# Mutating a helical minibinder against a thioredoxin-like protein

The target is a thioredoxin-like fold domain-containing protein from Nitidulidae, possibly a single domain of it.

Target sequence: MDTLTGCQVLKKDGKLKNAEDILNPKITTVIYLFTAGHVTGRDIVLKTLKKVYHESKRRGGSWEVFFVSSDKSEEAFKAEFFSDKHGNWYALPYNDPRCEELRYKYNISSLPNVVVVRTDGEVVTLNGREDLESIGINVIVTWG

Starting binder, 71 residues: SELTPEERKIKAKETREAFKALKKLLLATKDREKKRQQLEQFKTFYRRNPSLEPQRDDFDQVVAKTEAELA

Folding the sequences together gives this model.
């Protein structure tokens, strides 16, 4: 994924990792999670995504999730990302310039939003929030 | 990897449920740009899943109706 080239991302244990090391050949699908702690309606999206992310790992672990925060402070970002509402996935660092690049690239105009892409750059869906809200756990099949 | 006949049956059922869910979402979506994107997802999903052959008439009708709406 060109946008994440050279990017470090934050793990739930507080450590930074190179995105290139995380996106090994087993990972075929990248999920960008656009939200913030103040966003109403994020709870059902996070709950469903956490369930399907766990199931993806159980089935072979071909998915990876990156939280792209729109939190208004670093403290709010940390409170959101390190809460039990987020699965054991990654976040771009608070105020990393790639956050704005990704919001622009995928025309993010409302929150929460979820974008699902393949590692070769092909878009699976720009409407992943709606998928999670309406299709639920069946996204494990529809997102591939 | 090779699936057993029982595993194939379970996967086919999951696929039919996912097809019904995608169809429901596509038909309920009012935003034209989102609906256009969801139509492409729906078509790709159908083509990638041969177990959906019994749903061909349903698929064709939904696609034709949706394309007419978006024209």
């Amino acid at each position: 994924m060109d946008t994440l080239t050279g990017c470090q991302v934050l793990k739930k244990d507080g450590k930074l990792k190179n995105a290139e090391d995380i996106l090994n050949p087993k990972i075929t699908t990248v999920i960008y999670l656009f939200t913030a702690g103040h966003v109403t309606g994020r709870d059902i999206v996070l709950k469903t995504l956490k369930k399907v992310y766990h199931e993806s790992k159980r089935r072979g672990g071909s998915w990876e999730v990156f939280f792209v925060s729109s939190d208004k402070s670093e403290e709010a970002f940390k409170a959101e990302f390190f809460s039990d509402k987020h699965g054991n996935w990654y976040a771009l660092p608070y105020n990393d310039p790639r956050c704005e690049e990704l919001r622009y690239k995928y025309n993010i105009s409302s929150l929460p939003n979820v974008v699902v892409v393949r590692t070769d750059g092909e878009v699976v869906t720009l409407n992943g929030r709606e998928d999670l809200e309406s299709i639920g756990i069946n996204v494990i099949v529809t997102w591939g | 990897s090779e699936l057993t006949p029982e595993e194939r049956k379970i996967k086919a059922k999951e696929t039919r449920e996912a097809f019904k869910a995608l169809k429901k979402l596509l038909l309920a979506t009012k935003d034209r740009e989102k609906k256009r994107q969801q139509l492409e997802q729906f078509k790709t999903f159908y083509r990638r899943n041969p177990s959906l052959e019994p749903q061909r008439d349903d698929f064709d009708q939904v696609v034709a109706k949706t394309e007419a709406e978006l024209a």

The site lies mainly near the target's C-terminus, and two binder helices cover it. On helix 1, A18, A21, L22 and L25 rest against the target's V141, I135, T142 and D131, while E14 forms a salt bridge with the target's R59. On helix 2, K34 pairs with the target's E130, Q37 and Q41 hydrogen-bond to its N127 and D131, F45 lies on its V141 and T142, and R48 sits near its like-charged R118.

All structures and changes in binding described here come from computation, not from measurement. Each design mutates the template, meaning the best binder so far, and is compared with it.

## A18→S and A21→Q

Together, A18→S and A21→Q reduce predicted binding. In the template these alanines touch the target's V141 and I135, whereas the mutant cannot be placed reliably. Polar groups may suit those greasy neighbours poorly, but either mutation could be responsible.

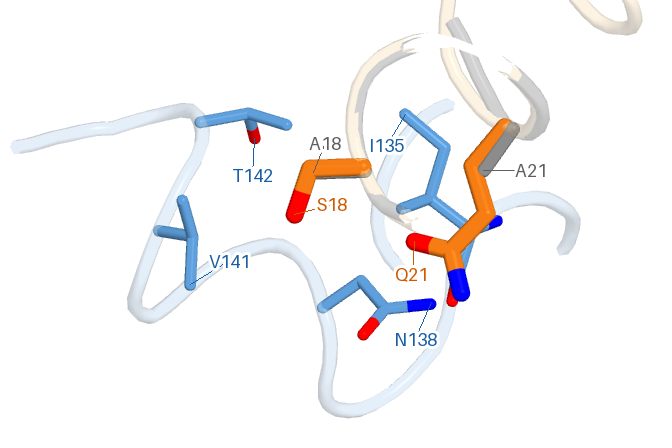
A18→S and A21→Q are overlaid on the template's pose near target I135, N138, V141 and T142, with old side chains gray, new ones orange and target residues blue. Each close-up shows one of several predicted models, with close polar atoms joined by dashes; a bond that most other predictions lack is treated as absent in the text.

## A21→R

With A21→R, predicted binding is greatly reduced. The alanine's methyl group lies against the target's I135, and the arginine variant finds no dependable binding position. A charged group is probably hard to accommodate against this hydrophobic side chain.

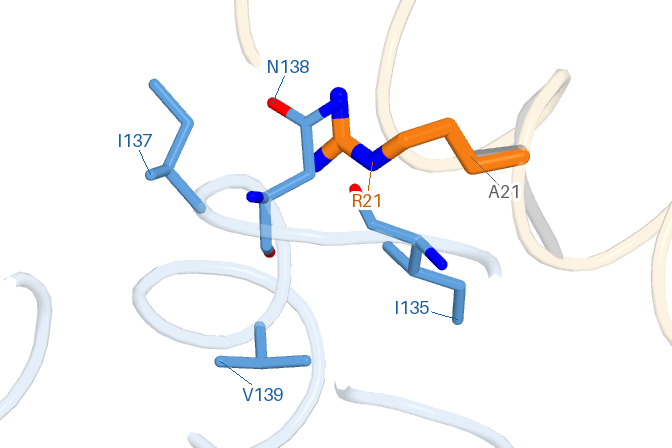
A21→R is overlaid on the template's pose beside target I135, I137, N138 and V139.

## Q41→L

Q41→L leaves predicted binding essentially unchanged. Leucine cannot make the glutamine's hydrogen bond to the target's D131, and only grazes D131 and V124. The binder's Q38 bonds to D131 instead, which may compensate, although L25, K34 and Q37 each lose some packing. The template keeps Q41.

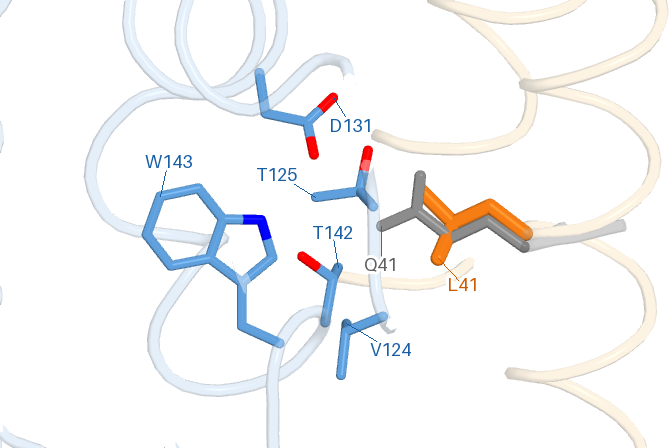
Q41→L is shown with target V124, T125, D131, T142 and W143.

## A21→M and R48→D

Predicted binding is about the same with A21→M and R48→D. Methionine retains the contact with the target's I135 and reaches N138, so a long, uncharged side chain can apparently fit here. Aspartate removes a positive charge from beside the target's R118 but finds no lasting partner. The two effects could offset each other, and neither mutation is kept.

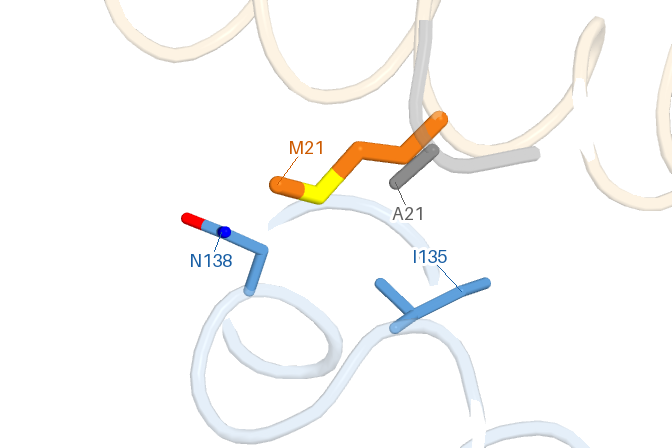
A21→M is shown with target I135 and N138.

## A18→R

A18→R sharply reduces predicted binding. The alanine sits against the target's V141, and with arginine no reliable complex emerges. The likely explanation is that the helices approach too closely here for a bulky, charged group.

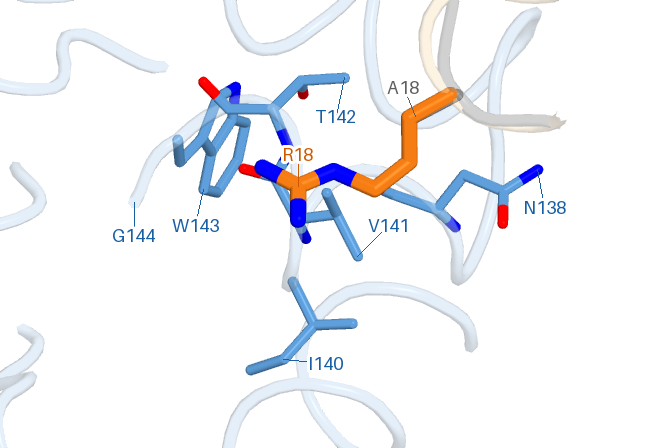
A18→R is overlaid on the template's pose near target N138 and I140 through G144.

## Q37→N

Shortening Q37→N makes little difference to predicted binding. The amide still hydrogen-bonds to the target's N127, though packing against L126 is lost. Elsewhere, the binder's L25 shifts from D131 to S134, and its R48 gains contacts with R118 and E122. Either amide length seems acceptable, and Q37 stays.

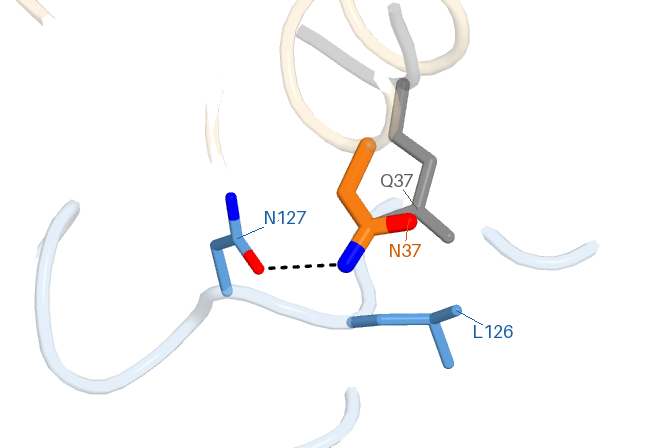
Q37→N is shown with target L126 and N127.

## L22→V and K34→R

The pair L22→V and K34→R leaves predicted binding about level. Leucine rests on the target's T142, which the shorter valine only brushes. Arginine preserves the lysine's salt bridge to the target's E130, as expected of another positive side chain. Small gains and losses accompany these changes, and the template stands.

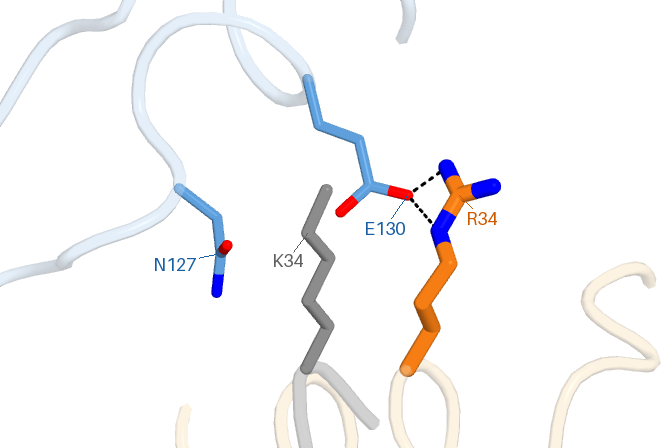
K34→R is shown with target N127 and E130.

## Q38→H

Predicted binding is effectively unchanged by Q38→H. Glutamine makes only glancing contact with the target's N127, and histidine is similarly peripheral to N127 and E130. The binder's R48 gains salt bridges to the target's D120 and E122 without overall benefit, so the mutation is dropped.

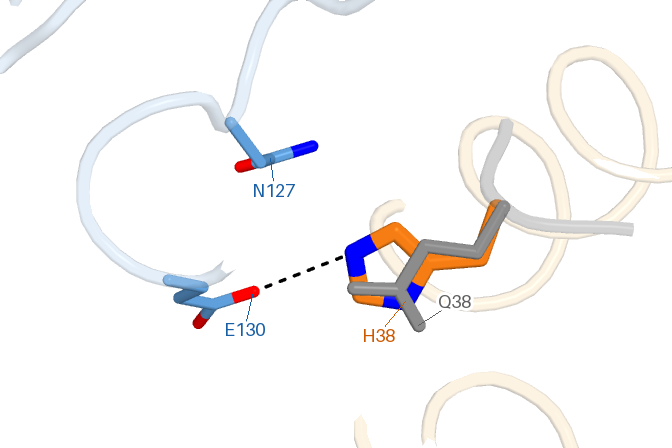
Q38→H is shown with target N127 and E130.

## F45→W

F45→W improves predicted binding. Tryptophan covers the target's V141 and T142, as phenylalanine does, and adds a hydrogen bond to the backbone of V141. Its indole ring offers both a broad nonpolar face and an NH donor, a combination that plausibly explains the gain. This design becomes the template.

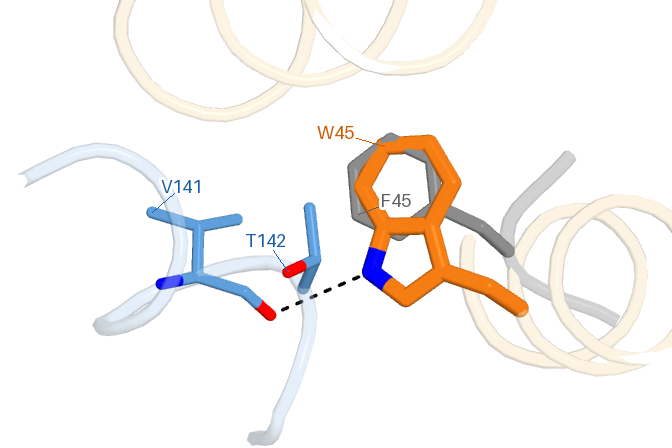
F45→W is shown with target V141 and T142.

## T44→G

With T44→G, predicted binding is greatly improved. Both threonine and glycine make only marginal contact with the target's E122, but their neighbours change: the binder's R47 now forms a salt bridge with E122, and its R48 packs against the target's R118.

Glycine usually destabilizes a helix, so the benefit may be indirect, with the missing side chain giving the arginines room to settle against the target. G44 joins W45 in the template.

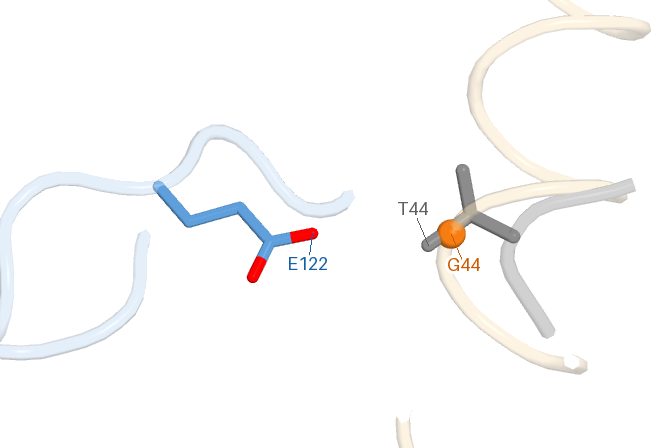
T44→G is shown with target E122.

## E14→D and Q41→N

Combining E14→D with Q41→N greatly reduces predicted binding. Each side chain keeps its functional group but loses one carbon. D14 no longer makes the salt bridge to the target's R59, and N41 hydrogen-bonds to the target's T125 instead of D131. Insufficient reach is a reasonable explanation, although the loss cannot be divided between the two.

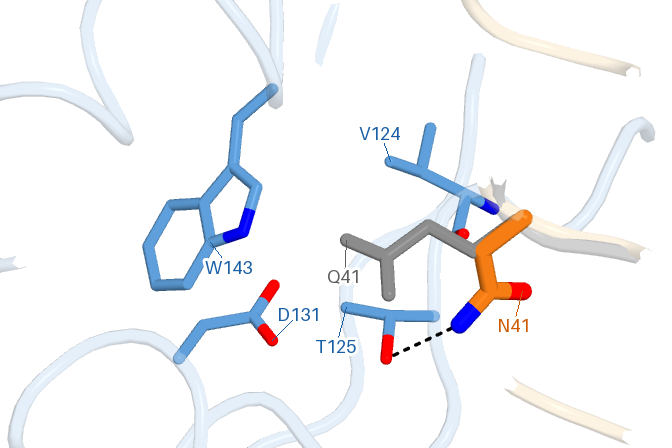
Q41→N is shown with target V124, T125, D131 and W143.

## Q37→E

Predicted binding is much reduced by Q37→E. The hydrogen bond to the target's N127 survives, so the contacts alone do not explain the result. Since neutral asparagine is tolerated in an earlier template, the new charge is the suspect, perhaps through repulsion from the target's E130 and D131.

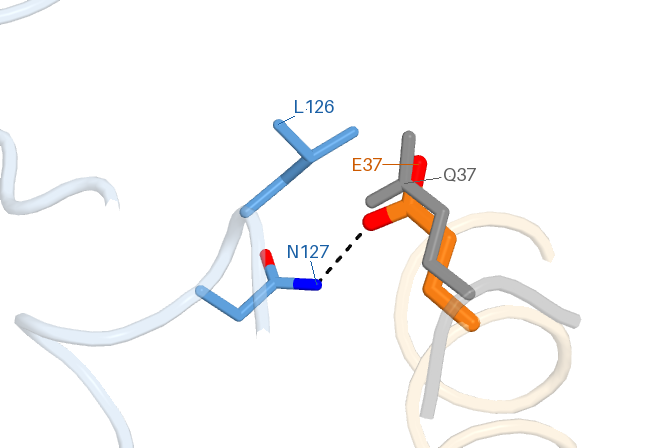
Q37→E is shown with target L126 and N127.

## Q38→T and N49→D

Q38→T with N49→D improves predicted binding. Threonine, like glutamine, only skims the target's N127, and loop position 49 has no persistent target contact before or after. What appears is a hydrogen bond from the binder's R48 to the backbone of the target's T142. D49 might help orient its neighbour, but neither mutation is tested alone. Both enter the template.

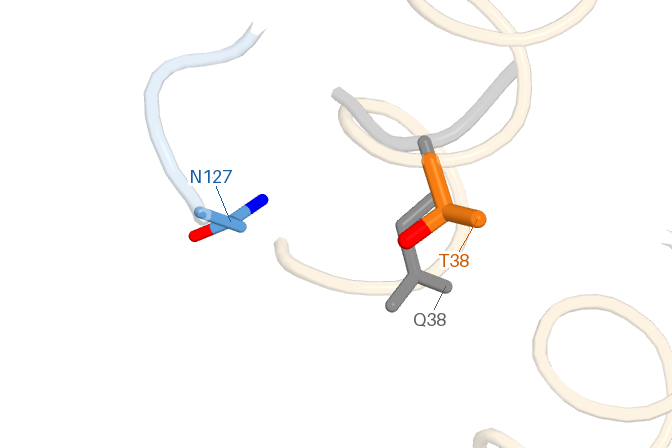
Q38→T is shown with target N127.

## W45→F and R48→N

When W45→F accompanies R48→N, predicted binding is greatly reduced, and the binder has no trustworthy placement. In the template, W45 and R48 hydrogen-bond to the backbone of the target's V141 and T142, respectively, and R48 also pairs with E122. Phenylalanine lacks the donor, and asparagine lacks the charge and length, so both mutations may contribute.

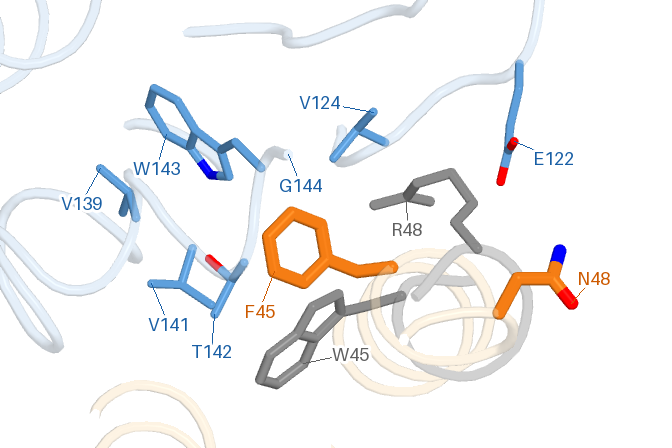
W45→F and R48→N are overlaid on the template's pose near target E122, V124, V139 and V141 through G144.

## E14→T

E14→T reduces predicted binding. The salt bridge to the target's R59 disappears, leaving threonine in faint contact with V141. This single mutation suggests that the bridge matters and, alongside the aspartate variant, that it needs glutamate's length as well as its charge.

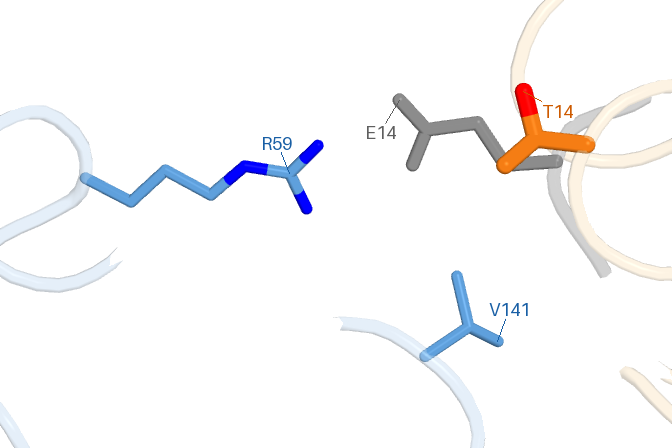
E14→T is shown with target R59 and V141.

## E17→Q and L25→I

Predicted binding is reduced with E17→Q and L25→I. Position 17 stays at the fringe of the target's N138, and isoleucine lies against S134 and I135 just as leucine does. The binder's A21, however, loses contact with N138. Isoleucine's branching near the backbone could shift the helix, but the removal of E17's charge may also matter.

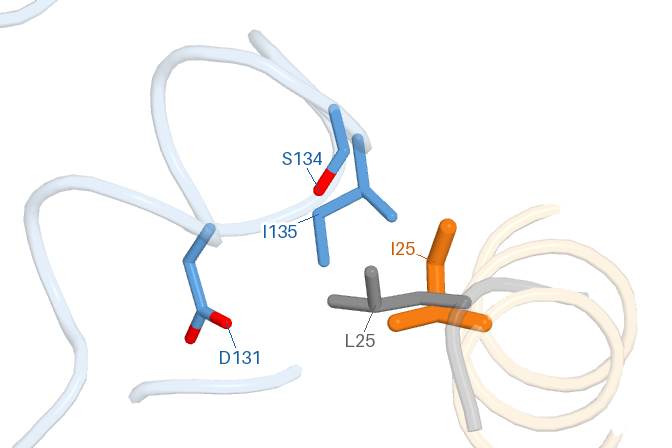
L25→I is shown with target D131, S134 and I135.

## E17→F and A21→D

E17→F and A21→D together reduce predicted binding markedly. Phenylalanine scarcely reaches the target's N138, much like the glutamate it replaces. Aspartate hydrogen-bonds to N138 but puts a charge against the target's I135. That cost would agree with the A21→R result, although a contribution from F17 cannot be excluded.

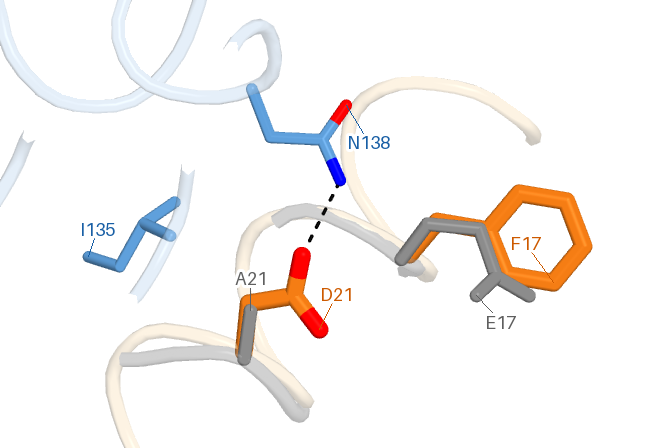
A21→D and E17→F are shown with target I135 and N138.

## R48→F

With R48→F, predicted binding is strongly reduced. Arginine packs against the target's R118, pairs with E122 and bonds to the T142 backbone, whereas phenylalanine holds no stable contact. The binder's W45 also loses its hydrogen bond to V141.

These interactions apparently outweigh the like charge of R118. R48→D, paired with A21→M, is tolerated in the starting template, probably because R48 has not yet formed them there.

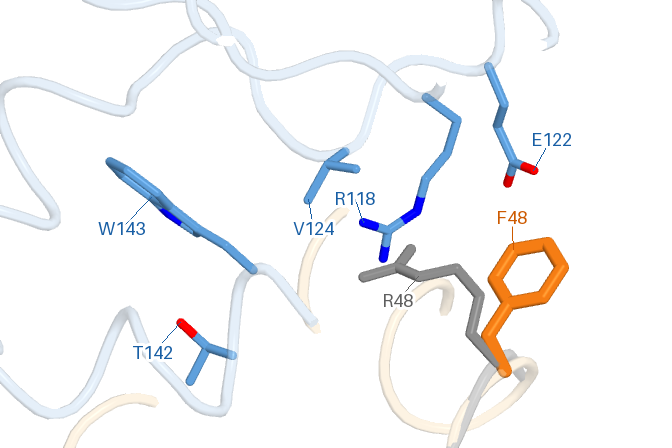
R48→F is shown with target R118, E122, V124, T142 and W143.

## The resulting binder

The best design carries Q38→T, T44→G, F45→W and N49→D. Its predicted binding is greatly improved over the starting binder's, and its interface is modelled with confidence.

Final sequence: SELTPEERKIKAKETREAFKALKKLLLATKDREKKRQTLEQFKGWYRRDPSLEPQRDDFDQVVAKTEAELA

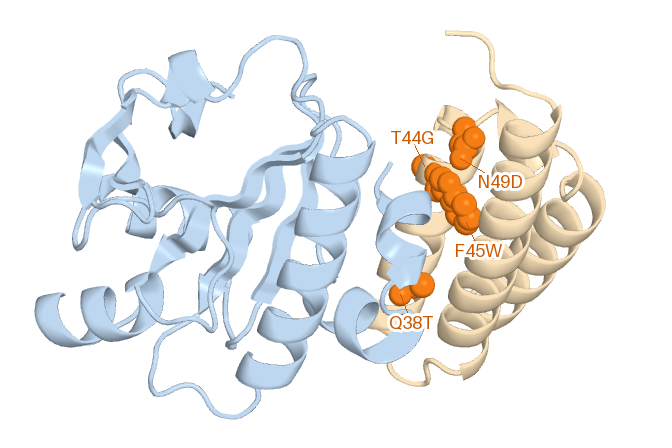
The final complex is shown with the target pale blue, the binder pale orange and side chains that differ from the start as orange spheres.

## What the target asks of a binder

On helix 1, the predictions favor glutamate at 14 to reach the target's R59, and uncharged packing against its S134, I135, V141 and T142. Alanines at 18 and 21 and leucines at 22 and 25 provide this. Arginine at either 18 or 21 is best avoided, and probably aspartate at 21.

Along helix 2, the predictions accept lysine or arginine at 34 opposite the target's E130, and a neutral amide at 37 for its N127, but disfavor glutamate at 37. Q41 bonds to the target's T125 and D131, though leucine is tolerated in the starting binder.

The predicted gains center on the end of helix 2. Tryptophan at 45 combines packing with a backbone hydrogen bond to the target's V141. Arginines at 47 and 48 engage its E122, and R48 also bonds to the T142 backbone, so it should be retained once those contacts form. Glycine at 44 and the T38 and D49 pair are favored despite hardly touching the target, apparently because they help these arginines make their contacts.